Interviewer: How can a binder cover a greasy patch ringed by charged side chains? That is the problem posed by this XRE-family helix-turn-helix transcriptional regulator from Rhizomicrobium.

The target is: MNSTQKNENTMKSAQGSGSSTDRRKRSRVLDAEVGQSIRQHRKSAKMTLQGLADRLGIAYQQVQKYETGVNRVGAGRLMEIAEILNIPVSSFFETGHDPEGHSDGEAVLMGRQLLTTFMKIKDPQKRKSALTYIRTLAESE

The starting minibinder is: MSERERERRERRERDQEEAEDIFVDIAFKLYRLISGKGTPEERKRLKKDLLKRIDKLEEVIDELEQ

This is the structural model for those sequences.
């Protein structure tokens, strides 16, 4: 029943122990950080999503899910990816030092949610209007 | 598959990845602005950089729609 709720007004149960909820959120943030690190290193190696997927023997959509943090990357799979990219596996854990200087997993999750939502807008004029709106708000601050 | 079809697929992939990267960068910059951290000069530069990324996103979106 609760799995069908999409409304953020639905109250999440406050269990009196916030540690399990905090741990779950932290885990998702960390998965997003690792996924973004994979993407950045793959792009630095000039490898396409399909190229990495082929070398791993999996569907390209699975690589995409790893890079977005939707699917958790196990340690063994992470070591395979490091080998394919010819980098130390420790490279994926150097958070805060990506090429743009941004490695906050919360920002990664937000950015991908913004992308997903934006791409649902099919009308090009509506897409442009959304960008104009964001620009206007940003300029007013 | 023809060479022309392969080139179109590869270009579409690059444009899609570029748009994804720009959105992630925009989210990073927005998150930092909302956090309130940084000197006034750092925040002003961040705002300017954010506006530049939005301009670039508009260009990439226009190319994807062609």
């Amino acid at each position: 029943m609760n799995s069908t709720q999409k409304n953020e007004n639905t109250m999440k149960s406050a269990q009196g122990s916030g540690s399990s909820t905090d741990r779950r959120k932290r885990s998702r943030v960390l998965d997003a950080e690792v996924g973004q690190s994979i993407r950045q290193h793959r792009k630095s190696a000039k490898m396409t999503l399909q190229g990495l997927a082929d070398r791993l023997g999996i569907a390209y959509q699975q690589v995409q899910k790893y890079e977005t943090g939707v699917n958790r990357v196990g340690a063994g799979r992470l070591m395979e990816i490091a080998e394919i990219l010819n980098i130390p596996v420790s490279s994926f854990f150097e958070t805060g030092h990506d090429p743009e200087g941004h490695s906050d997993g919360e920002a990664v999750l937000m950015g991908r949610q913004l992308l997903t939502t934006f791409m649902k807008i099919k009308d090009p004029q509506k897409r442009k209007s959304a960008l104009t709106y964001i620009r206007t708000l940003a300029e007013s601050e | 598959m023809s060479e022309r079809e392969r080139e179109r697929r590869e270009r579409r992939e690059r444009d899609q990845e570029e748009a994804e990267d720009i959105f992630v960068d925009i989210a990073f910059k927005l998150y930092r602005l909302i956090s309130g951290k940084g000197t006034p000069e750092e925040r002003k530069r961040l705002k300017k950089d954010l506006l530049k990324r939005i301009d670039k996103l508009e260009e990439v979106i226009d190319e994807l729609e062609q």

Designer: Its two helices offer hydrophobic side chains to the patch and acids to nearby arginines. Structures and outcomes here all come from comparing predicted interfaces, not from measurement.

Interviewer: Characterise the outcome of the binder mutations p.Asp25Trp and p.Asp55Glu.

Designer: Asp25 has no steady partner, while Asp55 forms a salt bridge with target Arg135. Predicted binding is impaired, with no reliable pose to explain why.

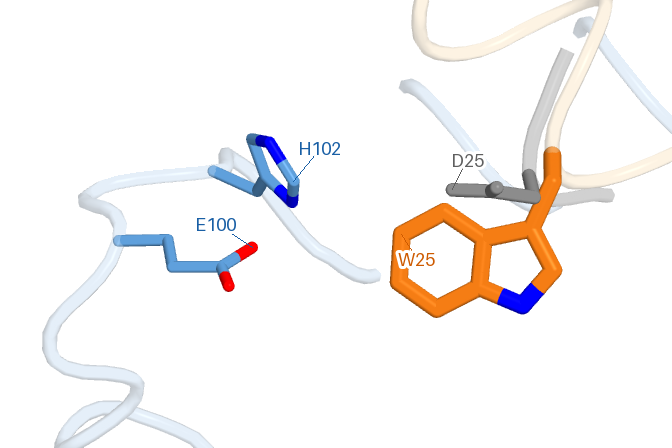
Mutation p.Asp25Trp near target Glu100 and His102, with the old side chain gray, the new orange and target residues blue. Here and below, any dashes link polar atoms that lie close in one sampled model; the discussion ignores those that don't recur across predictions.

Interviewer: Is p.Phe23Tyr with p.Asp55Trp and p.Glu65Ile an upgrade?

Designer: Phe23 lies against target Leu114, Leu115 and Phe118; the acids pair with target Arg135 and Arg127. It is a large predicted downgrade. The pose is uncertain, but burying a hydroxyl and removing two salt bridges could both hurt.

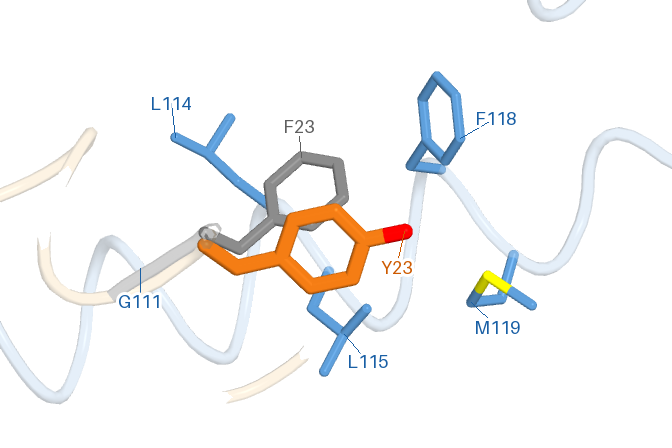
Mutation p.Phe23Tyr, overlaid on the parent's pose, near target Leu114, Leu115 and Phe118.

Interviewer: Does p.Glu17Asn with p.Asp55Glu lose or gain affinity?

Designer: The original acids pair with target Arg42 and Arg135, respectively. The variant loses predicted affinity and cannot be placed reliably. The recurring p.Asp55Glu is a suspect, though not isolated.

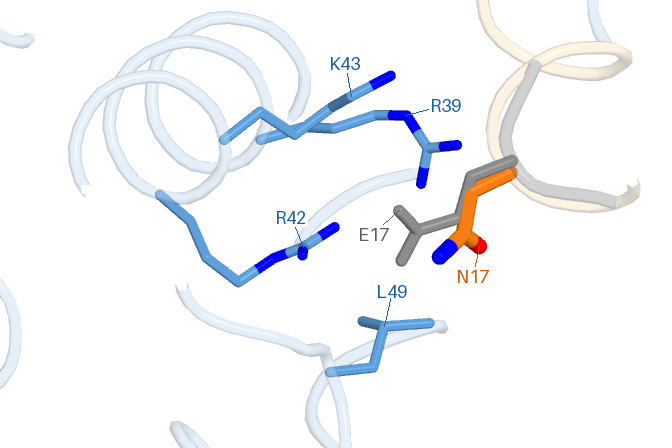
Mutation p.Glu17Asn, overlaid on the parent's pose, near target Arg42.

Interviewer: If p.Gln16Met and p.Val24Phe were the only differences, would binding remain the same?

Designer: On the first helix, Gln16 grazes target Met119 and Val24 meets target Val108. Computed binding increases, making this the parent. Met16 stays peripheral, whereas Phe24 reaches target Thr68, Val108, Gly111 and Arg112. The ring plausibly fills space that valine leaves empty, though either mutation could contribute.

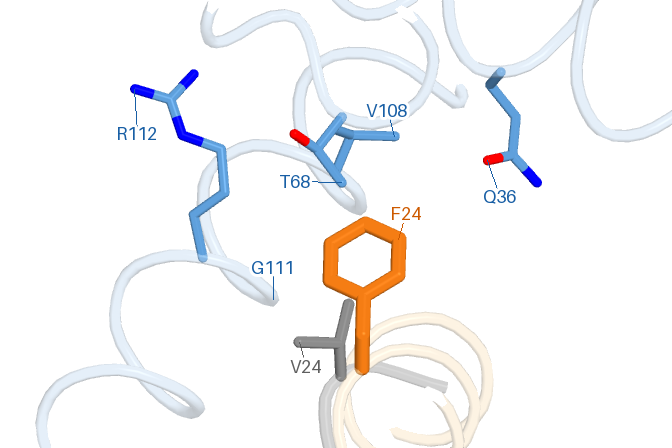
Mutation p.Val24Phe, overlaid in the new pose, near target Thr68, Val108 and Arg112.

Interviewer: How do p.Phe23Arg and p.Phe24Trp affect binding?

Designer: Phe23 occupies the target's hydrophobic patch, with Phe24 alongside at target Val108. Predicted binding is severely impaired, and no dependable pose emerges. A buried charge or an oversized ring could be responsible.

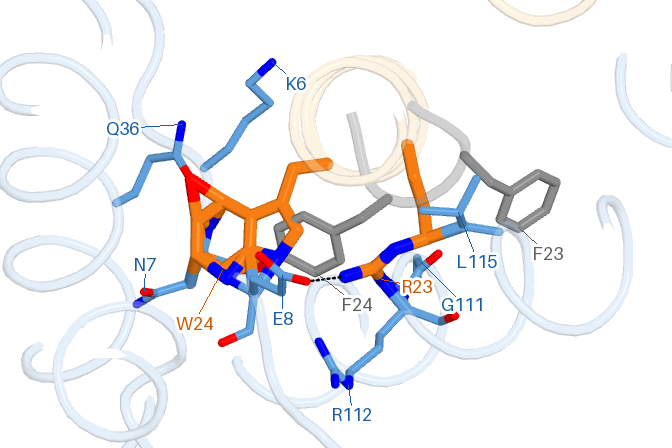
Mutations p.Phe24Trp and p.Phe23Arg with target Gly111, Arg112 and Leu115.

Interviewer: Are p.Asp21Pro, p.Leu33Met and p.Arg43Ile together an upgrade?

Designer: Asp21 pairs with target Arg39, Leu33 meets target Ala138 and Glu141, and Arg43 brushes that glutamate. The prediction is a steep downgrade. Placement is unreliable, but proline probably disrupts the first helix.

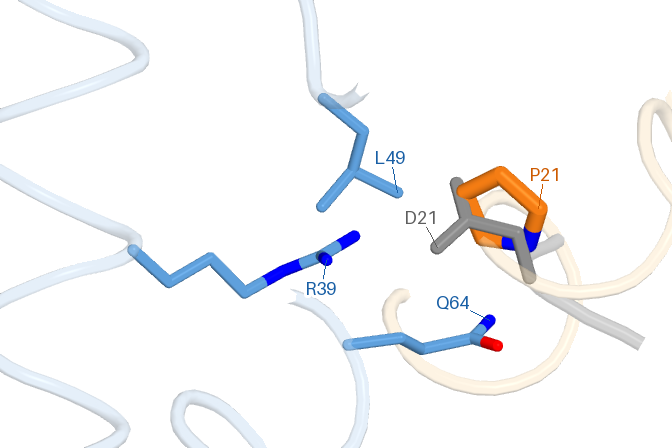
Mutation p.Asp21Pro, overlaid on the parent's pose, near target Arg39.

Interviewer: Is affinity lost or gained with p.Glu17Ala and p.Ile61Leu?

Designer: Glu17 hydrogen-bonds to target Tyr60; Ile61, on the second helix, skims target Phe118, Lys128 and Leu131. Predicted affinity rises greatly, and this becomes the parent. Ala17 rests on Tyr60, Leu61 touches only lightly, and binder Glu20 gains hydrogen bonds to target Tyr60 and Gln64. The small alanine may let the helix settle better.

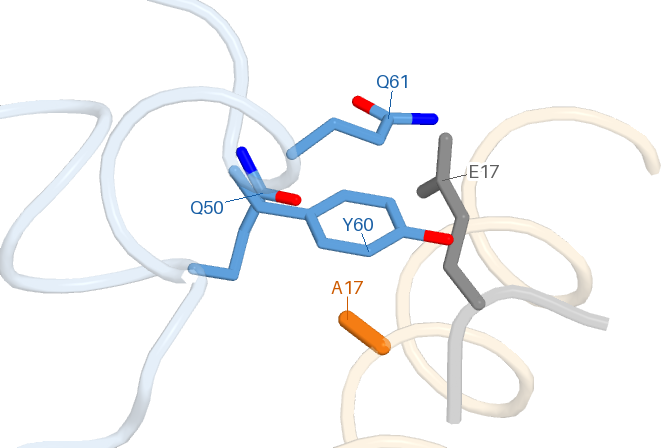
Mutation p.Glu17Ala near target Gln50 and Tyr60.

Interviewer: Would binding stay the same with p.Glu20Asp, p.Ile54Val and p.Leu61Gly?

Designer: Glu20 holds those hydrogen bonds, Ile54 meets target Ile134 and Arg135, and Leu61 grazes target Phe118. Modelled binding drops sharply. Asp20 gains a salt bridge to target Arg127, but Val54 meets only target Leu131 and Gly61 has no steady partner. Thinner packing may outweigh the gain.

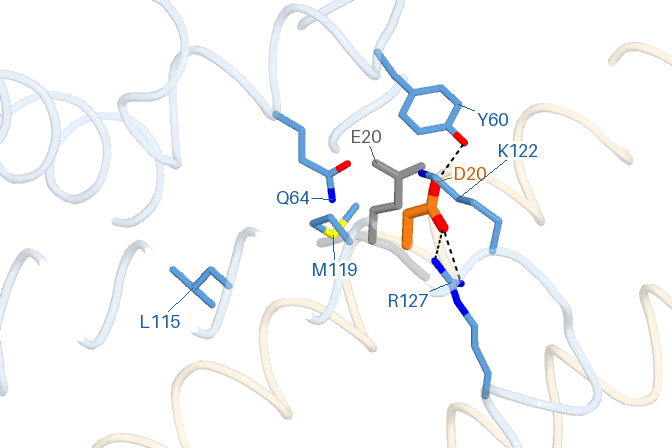
Mutation p.Glu20Asp near target Tyr60, Gln64 and Arg127.

Interviewer: Characterise p.Glu20Ala with p.Tyr31Asn.

Designer: Glu20 hydrogen-bonds to target Tyr60 and Gln64, and Tyr31 to target Glu106. Predicted binding is greatly impaired. Ala20 makes scant contact, while Asn31 keeps target Ala107 and Met110 but loses Glu106, perhaps being too short.

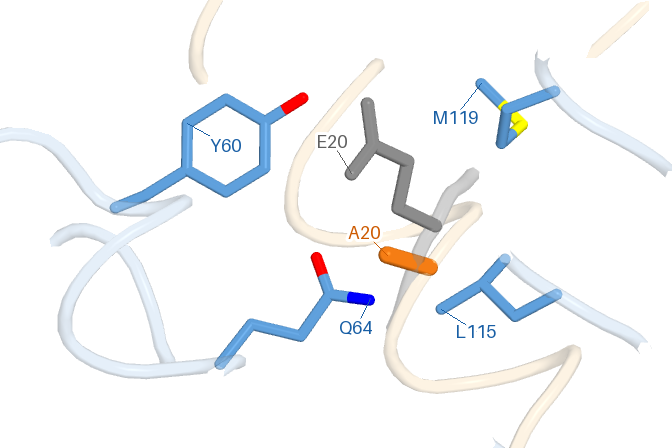
Mutation p.Glu20Ala near target Tyr60 and Gln64.

Interviewer: Is p.Ala27Gly with p.Lys47Arg an upgrade?

Designer: Ala27 nestles against target Gly111 and Leu114; Lys47 hydrogen-bonds to the backbone of target Glu139. It is a predicted downgrade. Arg47 finds other backbone partners, but Gly27 hardly reaches the target, so the missing methyl may cost packing and helix stability.

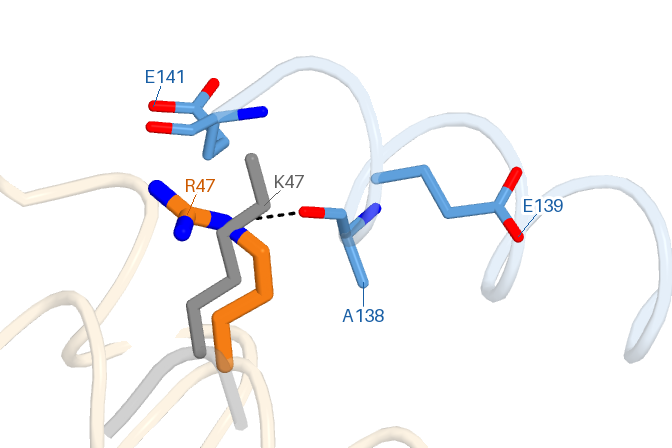
Mutation p.Lys47Arg near target Ala138, Glu139 and Glu141.

Interviewer: Does p.Glu20Arg with p.Leu61Asn lose or gain affinity?

Designer: Glu20 engages target Tyr60, Gln64 and Met119, while Leu61 skims target Phe118 and Leu131. Much predicted affinity is lost. Without a trustworthy pose, I can only suspect arginine's bulk and charge, or asparagine's polarity beside hydrophobic residues.

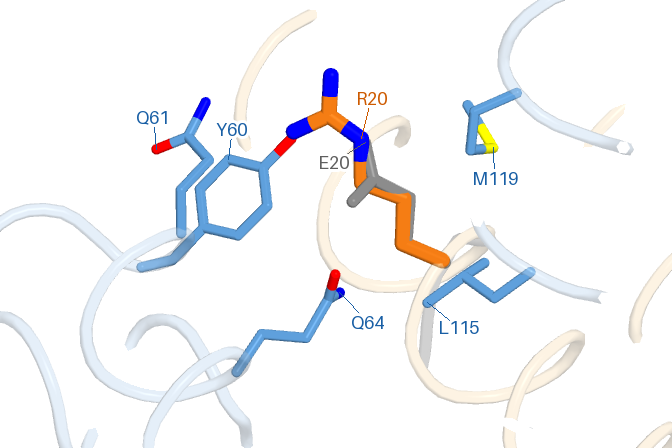
Mutation p.Glu20Arg, overlaid on the parent's pose, near target Tyr60 and Gln64.

Interviewer: If only p.Glu20Ala, p.Phe28Met and p.Leu57Val differed, would binding be unchanged?

Designer: Glu20 has those same partners, Phe28 lies across target His102, Asp104, Ala107 and Val108, and Leu57 meets target Leu131. Computed binding increases, and this is now the parent. Ala20 touches target Met119 and makes a backbone hydrogen bond with Gln64. Met28 meets target Gln36 and Val108, and Val57 keeps Leu131. Flexible methionine may fit better, though no mutation is isolated. Glu20 looks dispensable here, which casts suspicion on p.Tyr31Asn earlier.

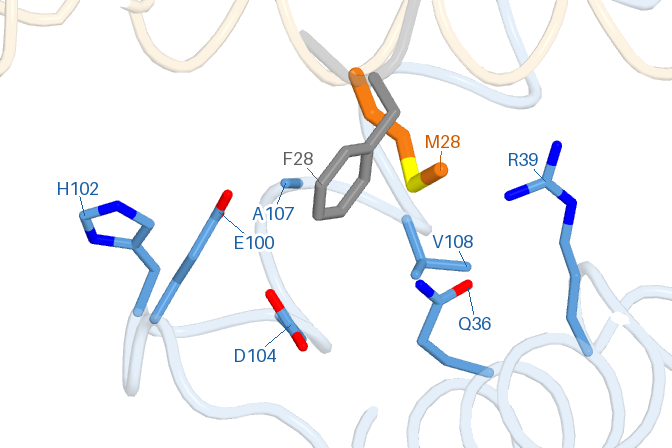
Mutation p.Phe28Met near target Gln36, His102 and Val108.

Interviewer: What is the outcome of p.Phe23Met, p.Phe24His and p.Glu65Tyr?

Designer: Both rings pack broadly around target Leu115, and Glu65 touches target Pro124. Predicted binding is impaired. His24 and Tyr65 hydrogen-bond to target Arg39 and Arg127, but Met23 loses target Leu114 and Ile134, and His24 loses target Val108. Polar gains apparently cannot replace that packing.

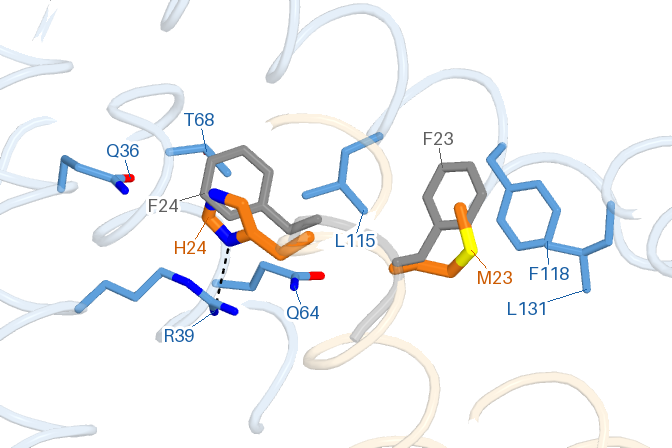
Mutations p.Phe24His and p.Phe23Met near target Arg39, Leu115 and Phe118.

Interviewer: Would p.Ile26Phe with p.Arg32Lys be an upgrade?

Designer: Ile26 brushes target Ile134, and Arg32 rests on target Ala107. A large downgrade is predicted. Both replacements keep those partners, yet contacts with target Gln50, Tyr60 and Gln64 are lost elsewhere. The local contacts don't explain it.

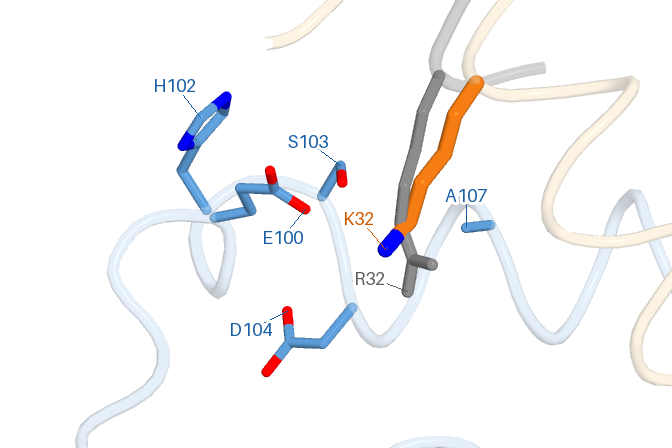
Mutation p.Arg32Lys near target His102 and Ala107.

Interviewer: Does affinity fall or rise with p.Glu13Met and p.Lys37Phe?

Designer: Glu13 lies on target Tyr60; Lys37, in the binder's loop, lacks a steady partner. Predicted affinity falls and the pose shifts. Met13 has no lasting contact, and Phe37 only grazes target Ser103, suggesting that neither finds a useful hydrophobic seat.

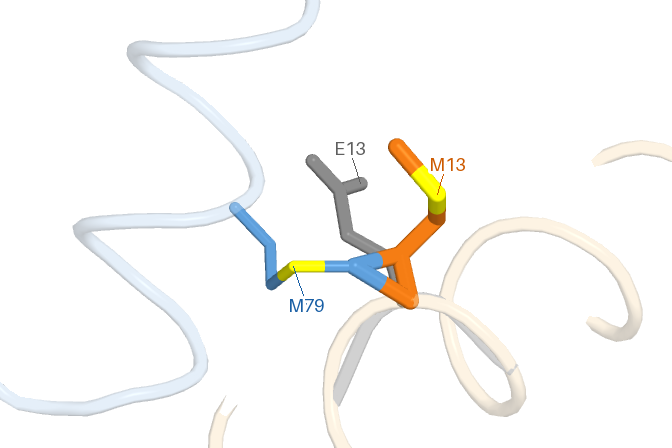
Mutation p.Glu13Met, overlaid in the new pose, with target Met79.

Interviewer: Would binding hold steady with p.Ala17His, p.Leu33Val and p.Ile34Phe?

Designer: Ala17 meets target Gln50 and Tyr60, while Leu33 and Ile34 both touch target Glu141. Modelled binding decreases greatly. Phe34 adds target Leu137, but His17 keeps only Tyr60 and Val33 disengages. Crowding by histidine or valine's shorter reach may contribute.

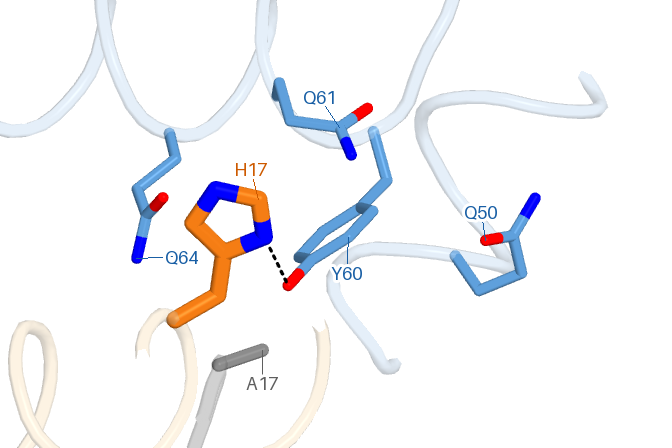
Mutation p.Ala17His near target Gln50 and Tyr60.

Interviewer: Characterise p.Glu13Met with p.Asp21Val.

Designer: Glu13 touches target Tyr60, and Asp21 bridges target Arg39 and Arg42. Predicted binding is impaired. The binder shifts, placing Met13 on target Met79 and Val21 on target Phe93, so the acids may help set its position.

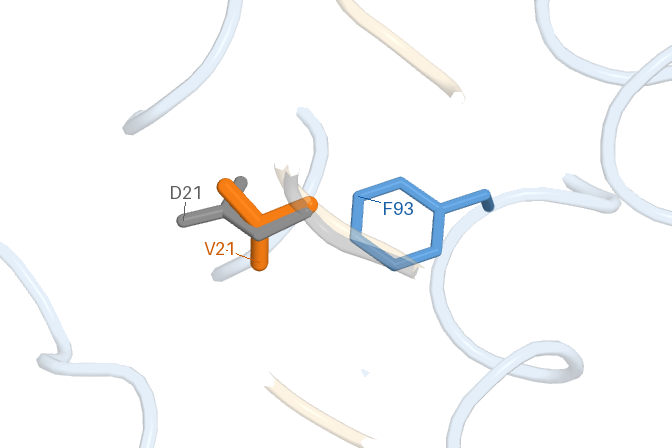
Mutation p.Asp21Val, overlaid in the new pose, near target Phe93.

Interviewer: Is p.Asp21Arg with p.Leu50Val an upgrade?

Designer: Asp21 holds those arginines, and Leu50 covers target Ala138. It is a predicted downgrade. In a shifted pose, Arg21 meets target Leu30 and Phe93, while Val50 scarcely reaches Ala138. The target's arginines plausibly repel the reversed charge.

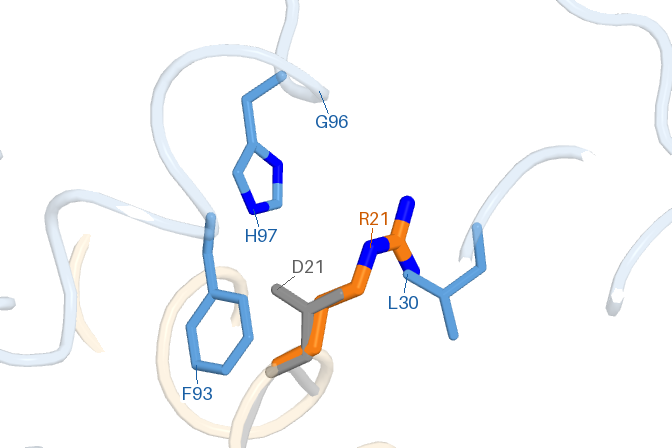
Mutation p.Asp21Arg, overlaid in the new pose, near target Leu30 and Phe93.

Interviewer: Which design comes out best?

Designer: The one carrying p.Gln16Met, p.Glu17Ala, p.Glu20Ala, p.Val24Phe, p.Phe28Met, p.Leu57Val and p.Ile61Leu, predicted to bind far better than the start.

Its sequence is: MSERERERRERRERDMAEAADIFFDIAMKLYRLISGKGTPEERKRLKKDLLKRIDKVEEVLDELEQ

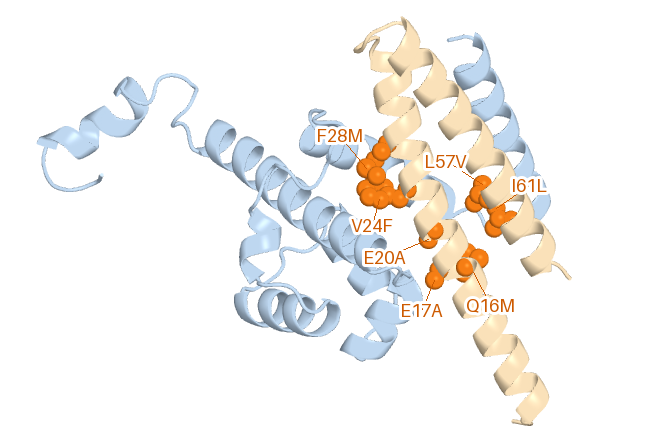
The final complex, with the target pale blue, the binder pale orange and changed side chains as orange spheres.

Interviewer: What does this target want from a binder?

Designer: The predictions favor a core of binder Phe23 and Phe24 around target Leu115, supported by Ala27 and by aliphatic residues at binder positions 50, 54, 57 and 61. Small Ala17 suits target Tyr60, alanine suffices at binder position 20, and Met28 fits beside target Val108. At the rim, they favor Asp21 facing target Arg39 and Arg42, Asp55 and Glu58 facing target Arg135, and Tyr31 reaching target Glu106.

They disfavor polar or charged core replacements, proline or glycine within the helices, and removing the acid at binder position 21. Because the mutations come in groups, each preference remains an inference.